# Side-chain swaps in a minibinder against a PglD N-terminal domain-containing protein

The target is a PglD N-terminal domain-containing protein from an unclassified Azospirillum.

Target sequence, possibly a single domain: MRLMVPLERQPTGSGAERVVILGGGAIGTMAADLCTVTGRELVGFLDNNKEPQTHVYGTPILGPFDLVERDAGLRAACHFIVAVSDAGLRREWLGRIAAAGARLITLIHPSVSCSPSACLGEGIMIFPFTTIYPGAQIGEGCLIEGHACVGPEVSVMPVCVIAEGAILGHRTRIGTGSFIGAGAVSRPNITIGEGCLIGANSTVIRDIPSFKVAVGSPARVLRDNLSLNPALAERSRQNR

Starting binder sequence: DVEFNIDPPFEEKDAAGDPYIFAKAYPKGGDPDNYIPVQASLSADGETKFYGPNIKDEDDARKIAEALEPLLLELKKR

All structures and outcomes here are computed, so each verdict reflects a predicted interface and not a measured affinity.

1. The first variant makes the binder swaps Gln39→Asn/Tyr51→Arg. Gln39 hydrogen-bonds to the target backbone at Cys119 and Ile138, while Tyr51 rests against target Met4 and Gly121. The pair makes for a far worse predicted binder. No reliable bound arrangement emerges. Asparagine may be too short to span both backbone sites, or the aromatic ring may be missed.

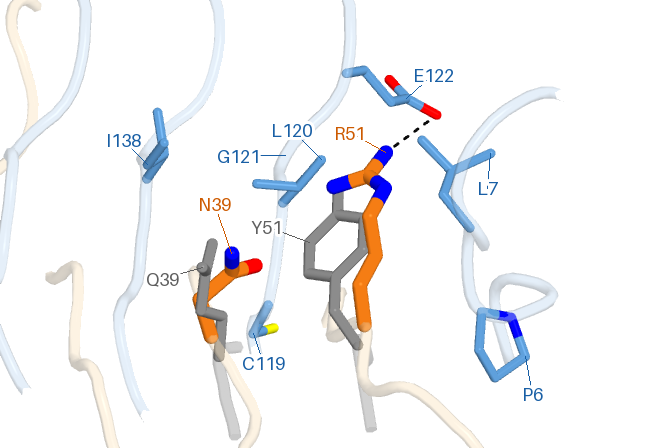
Gln39→Asn/Tyr51→Arg near target Cys119, Gly121, Glu122 and Ile138, with old side chains gray, new ones orange and target residues blue. The close-ups each come from a single predicted structure, whose polar contacts are dashed; only those that persist from model to model count as bonds in the text.

2. Glu12→Gln neutralizes a binder loop residue that touches target Met157 and Gly175 and lies near the like-charged Glu194. From what the model says, the swap likely diminishes binding greatly. The binder cannot be placed with confidence, so no contacts explain why removing an apparent repulsion costs so much.

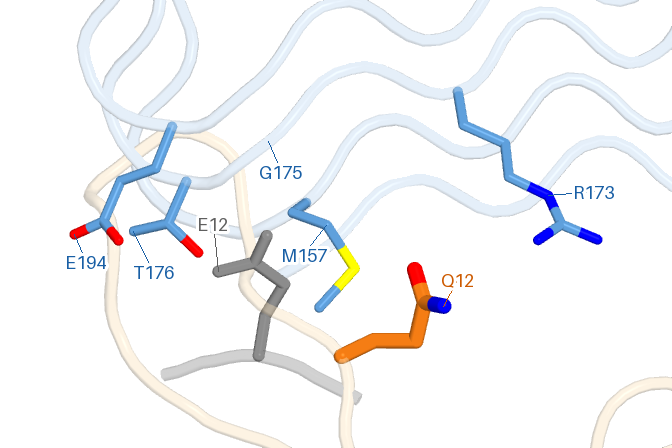
Glu12→Gln, overlaid on the earlier pose, near target Met157, Gly175 and Glu194.

3. Pro9→Gln/Pro53→Asn replaces two strand prolines. Pro9 has no steady partner, and Pro53 sits against target Pro6 and Cys119. With these swaps, the binder is expected to bind much more tightly, and it becomes the current lead. Asn53 hydrogen-bonds to the backbone of target Pro116 and lies along Ser117 to Cys119, while Gln9 only grazes target Glu153 and Arg173. Binder Phe10 also extends its reach to target Ile174, Gly175 and Thr191. Losing the prolines may let the strands settle closer, though neither swap can be credited alone.

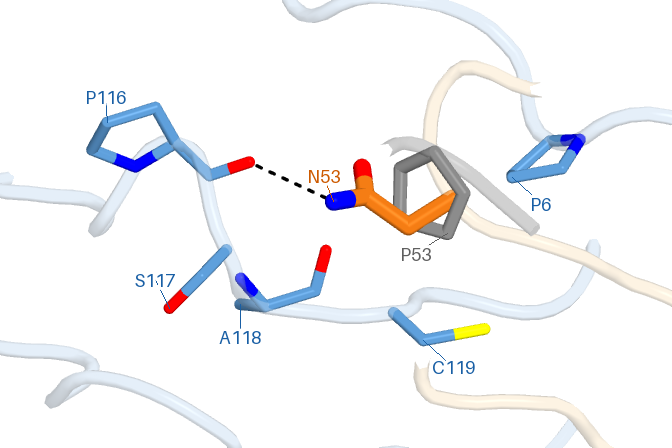
Pro53→Asn beside target Pro6 and the loop from Pro116 to Cys119.

4. The next swaps are Glu12→Gln/Asn53→Thr. In the current lead, Glu12 hydrogen-bonds to the backbone and side chain of target Thr176, and Asn53 to the backbone of target Pro116. After both swaps, the binder is predicted to bind about as before. Gln12 keeps the Thr176 bonds and adds one to target Glu194, while Thr53 bonds to the target backbone at Ala118. The effect of glutamine at position 12 seems to depend on the surrounding design.

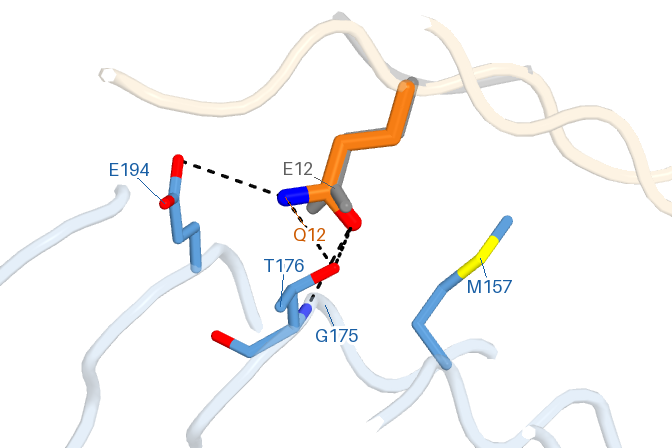
Glu12→Gln among target Met157, Gly175, Thr176 and Glu194.

5. Phe10→Glu replaces a first-strand ring that covers target Ser155, Met157, Arg173 to Gly175, and Thr191. Against the target, this makes for a far worse binder in the prediction. Glu10 forms a salt bridge with Arg173 but no longer reaches Ile174, Gly175 or Thr191. An ion pair is probably poor compensation for broad aromatic packing.

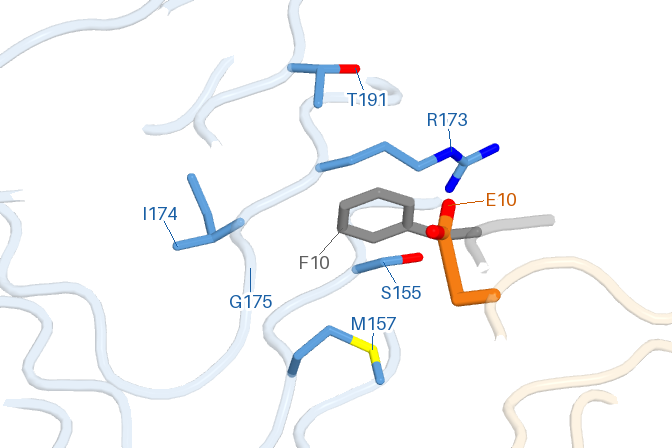
Phe10→Glu against target Met157, Arg173, Ile174 and Thr191.

6. Asp14→Tyr alters a loop residue that forms a salt bridge with target Arg91 and sits near Glu194. According to the model, it likely diminishes binding. Tyr14 lies against target Arg91, Pro158 and Thr176, but the bridge disappears, as does another from binder Asp18 to Arg91. In this loop arrangement, the added packing may not repay the lost charge pairing.

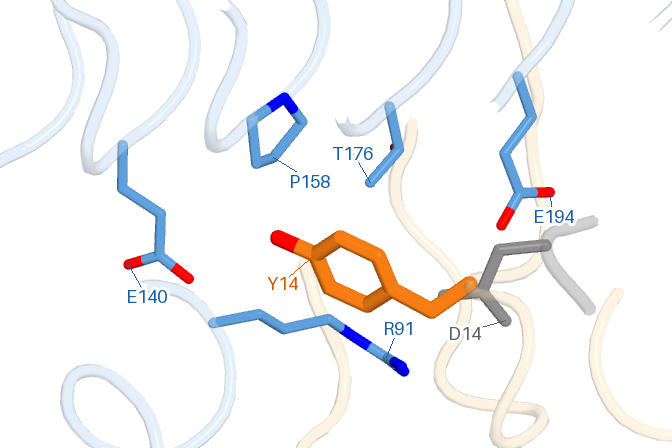
Asp14→Tyr near target Arg91, Pro158 and Thr176.

7. Glu12→Gln/Asn53→Ala revisits the side chains bonded to target Thr176 and Pro116, respectively. With this pair, the binder is expected to bind about as tightly as the current lead. Gln12 retains the Thr176 bonds, while Ala53 touches target Ser117 and Cys119 without a hydrogen bond. The Asn53 bond thus appears dispensable here, hinting that any benefit at that position comes from removing proline.

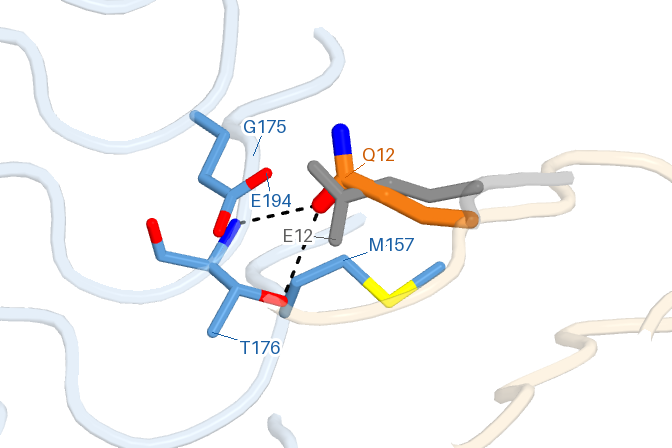
Glu12→Gln beside target Met157, Gly175 and Thr176.

8. Glu12→Arg reverses the charge of the residue that holds target Thr176 next to Glu194. After the swap, the binder is predicted to bind far more loosely. Its pose shifts, and Arg12 ends up against target Leu104, paired with Glu122 instead of Glu194. The long, positive side chain probably cannot fit the original site.

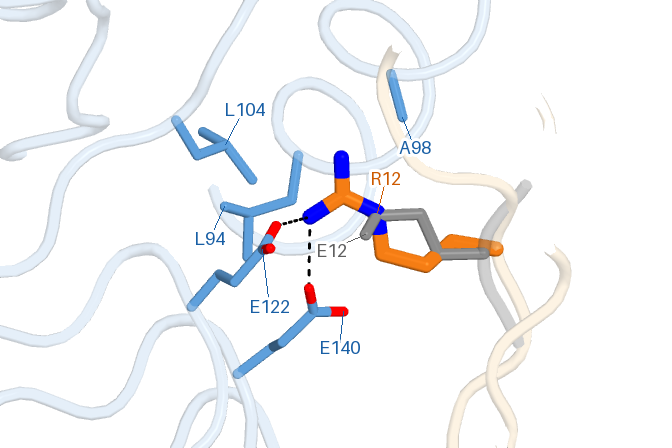
Glu12→Arg, with the old binder overlaid on the new pose, near target Leu104, Glu122 and Glu140.

9. Glu12→Tyr/Asn53→Ser enlarges the partner of target Thr176 and shrinks that of target Pro116. The combination makes for a much worse modelled binder. Ser53 bonds to the target backbone at Pro116 and Ala118, whereas Tyr12 touches target Met157, Thr176 and Glu194 without hydrogen bonding. Since other small residues are tolerated at position 53, the lost Thr176 bonds are the likelier cause, though the tyrosine is not tested alone.

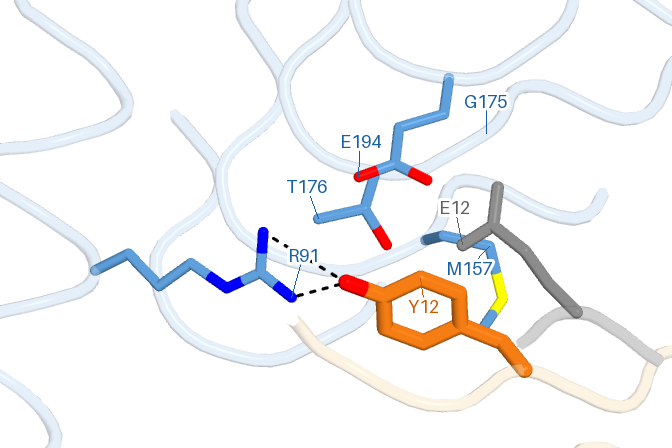
Glu12→Tyr among target Met157, Thr176 and Glu194.

10. Phe22→Leu/Tyr51→Phe trims two aromatic strand residues. Phe22 covers target Gln137, Gly139 and Ser155 to Met157, and Tyr51 hydrogen-bonds to target Glu122 and Glu140. The model indicates that the pair likely diminishes binding. Leu22 misses Gly139 and Val156, while Phe51 loses those hydrogen bonds and its contact with target Met4. Either the smaller footprint or the missing hydroxyl could be responsible.

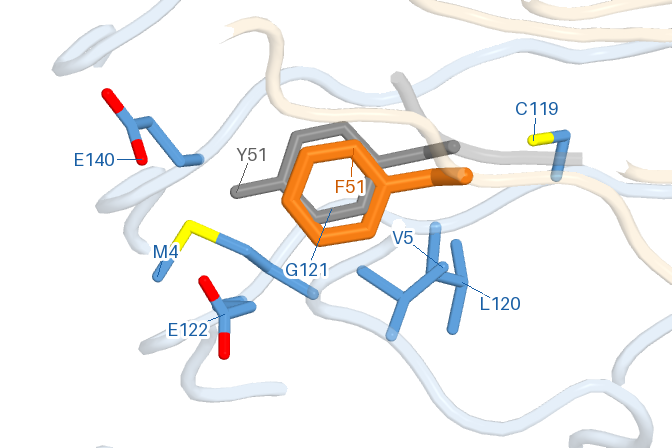
Tyr51→Phe near target Met4, Gly121, Glu122 and Glu140.

11. Glu12→Asp takes one methylene from the side chain that touches target Met157 and Gly175 and bonds to Thr176. With it, the binder is expected to bind more tightly, and this variant becomes the current lead. Asp12 keeps the Thr176 bonds, and binder Lys13 gains a backbone hydrogen bond to Thr176 and a salt bridge with target Glu194. The shorter anchor may seat the loop better, outweighing the loss of the bridge between binder Asp14 and target Arg91.

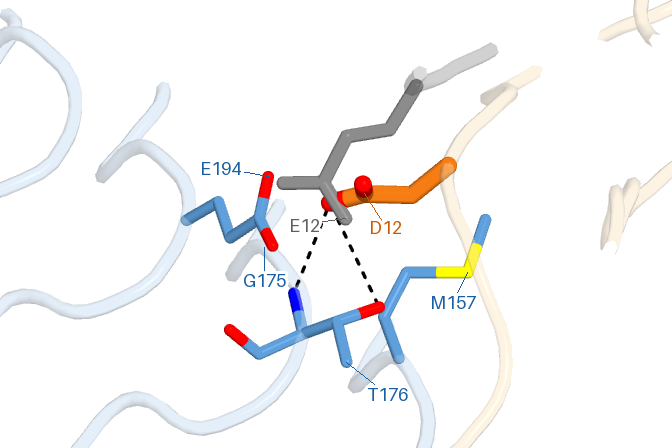
Glu12→Asp beside target Met157, Thr176 and Glu194.

12. Pro37→Val changes a third-strand residue resting on target Cys119 and Gln137. Afterward, the binder is predicted to bind more loosely. Val37 keeps Gln137 but trades Cys119 for target Gly135, and binder Ala23 loses its backbone hydrogen bond to Gln137. This proline may help hold the neighboring strands in position against the target.

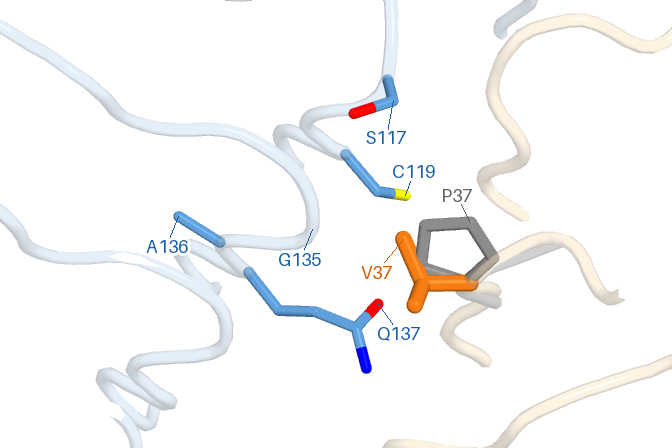
Pro37→Val near target Cys119, Gly135 and Gln137.

13. Ala16→Leu enlarges a loop residue that just brushes target Gly95. This makes for an essentially unchanged binder in the prediction, and the swap is not kept. Leu16 meets Gly95 more fully, but a contact on this helix surface probably buries too little to matter.

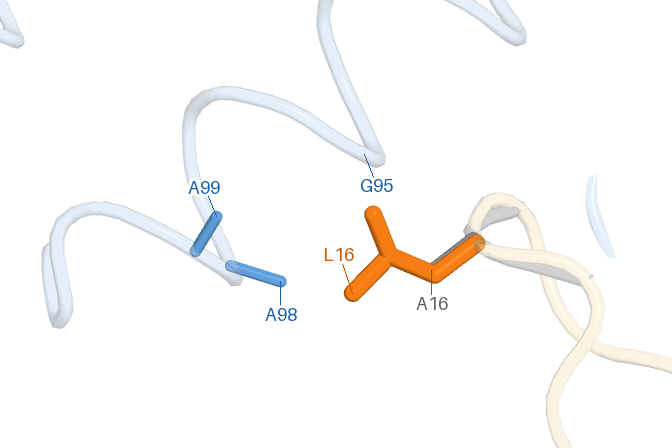
Ala16→Leu facing target Gly95, Ala98 and Ala99.

14. Asp12→Gln/Tyr51→Arg replaces both the anchor on target Thr176 and a ring that contacts target Met4, Pro6, Gly121, Glu122 and Glu140. From what the model says, the pair likely diminishes binding. Gln12 still bonds to Thr176, but binder Lys13 loses its links to Thr176 and target Glu194. Arg51 pairs with Glu122 and bonds to the backbone of target Val5, leaving Met4, Pro6 and Glu140. Losses at either site could explain the decline.

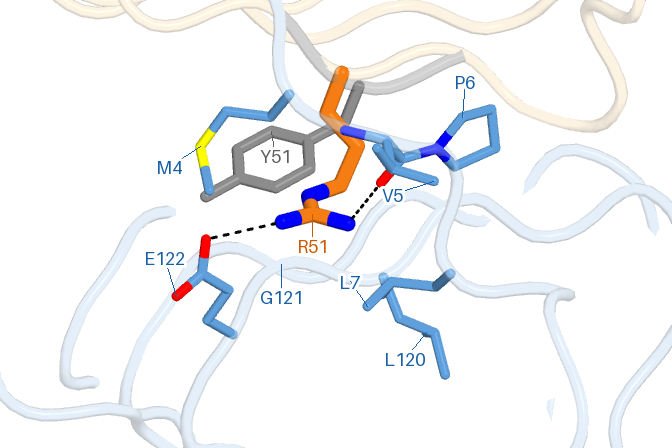
Tyr51→Arg among target Met4, Val5, Gly121 and Glu122.

15. Asp12→Gln/Ser41→Lys changes the same anchor along with a third-strand serine in faint contact with target Glu140. With these swaps, the binder is expected to bind less tightly. Gln12 holds target Thr176 and Lys41 forms a salt bridge with Glu140, but binder Lys49 and Lys13 lose their bridges to target Glu140 and Glu194, respectively. The new ion pair may merely replace an old one while the loop fits less well.

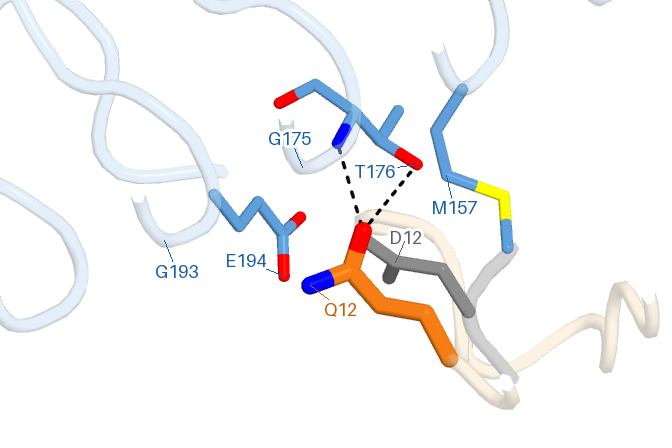
Asp12→Gln near target Met157, Gly175, Thr176 and Glu194.

16. Lys56→Glu reverses the charge of a loop residue with no lasting target contact. After the swap, predicted binding stays much as before, and the current lead stands. Glu56 finds no partner either, which presumably explains why the charge matters so little.

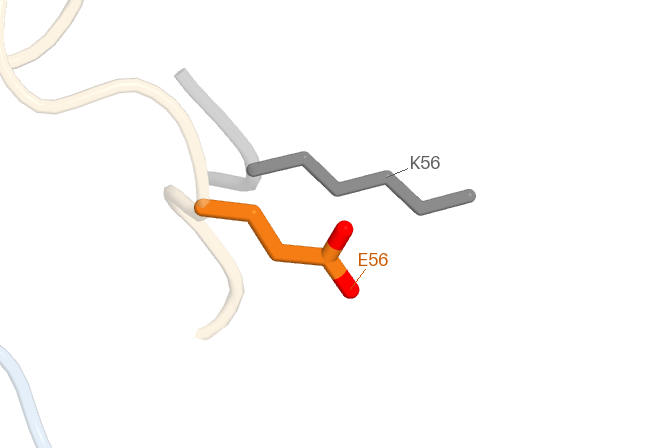
Lys56→Glu, with no target residue close enough to be drawn.

17. Ser41→Lys/Tyr51→Arg alters two neighbors of target Glu140: the serine that skims it and the tyrosine that hydrogen-bonds to it. Together they make for a worse predicted binder. Lys41 pairs with Glu140 as binder Lys49 lets go of it. Arg51 pairs with target Glu122 and bonds to the Leu120 backbone but leaves target Met4 and Pro6. The new salt bridges seem not to repay what is displaced, although neither swap is isolated.

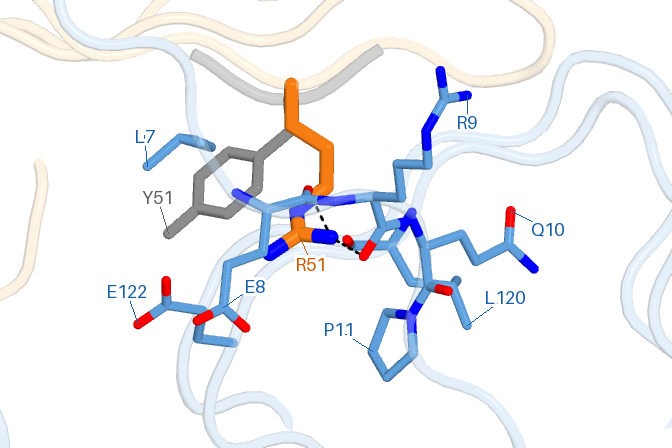
Tyr51→Arg near target Glu8, Leu120 and Glu122.

The best design overall carries Pro9→Gln/Glu12→Asp/Pro53→Asn. It is predicted to bind far better than the starting binder, with a confidently modelled interface.

Final binder sequence: DVEFNIDPQFEDKDAAGDPYIFAKAYPKGGDPDNYIPVQASLSADGETKFYGNNIKDEDDARKIAEALEPLLLELKKR

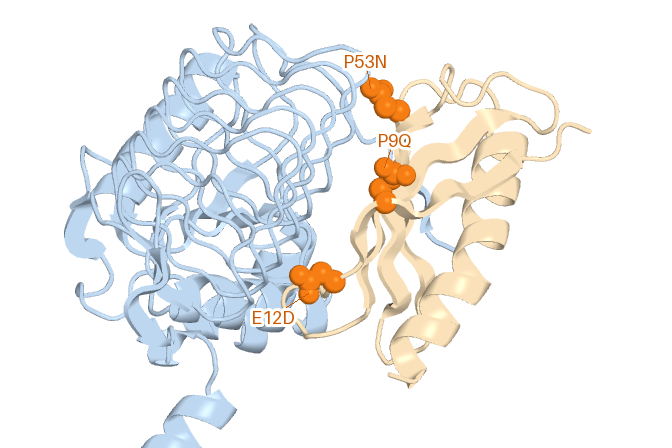
The final complex, with the target pale blue, the binder pale orange and the side chains that differ from the start as orange spheres.

The predictions favor aromatic residues at binder positions 10 and 22, covering the target surface around Met157, with the clearest evidence for Phe10. Position 12 does best with a short side chain that hydrogen-bonds to target Thr176, and aspartate there leaves binder Lys13 paired with target Glu194. Around target Cys119, the predictions favor keeping binder Pro37 and, judging only from paired swaps, Gln39 and Tyr51. They also favor replacing the prolines at positions 9 and 53 together, with asparagine, threonine or alanine all appearing acceptable at 53. Binder Thr48 and Phe50, never varied, add backbone pairing with the target's N-terminal strand.

The predictions argue against arginine or tyrosine at position 12, tyrosine at 14, and trading a well-packed ring for a salt bridge. Extra bulk at 16 and charge reversal at 56 offer no expected gain in binding.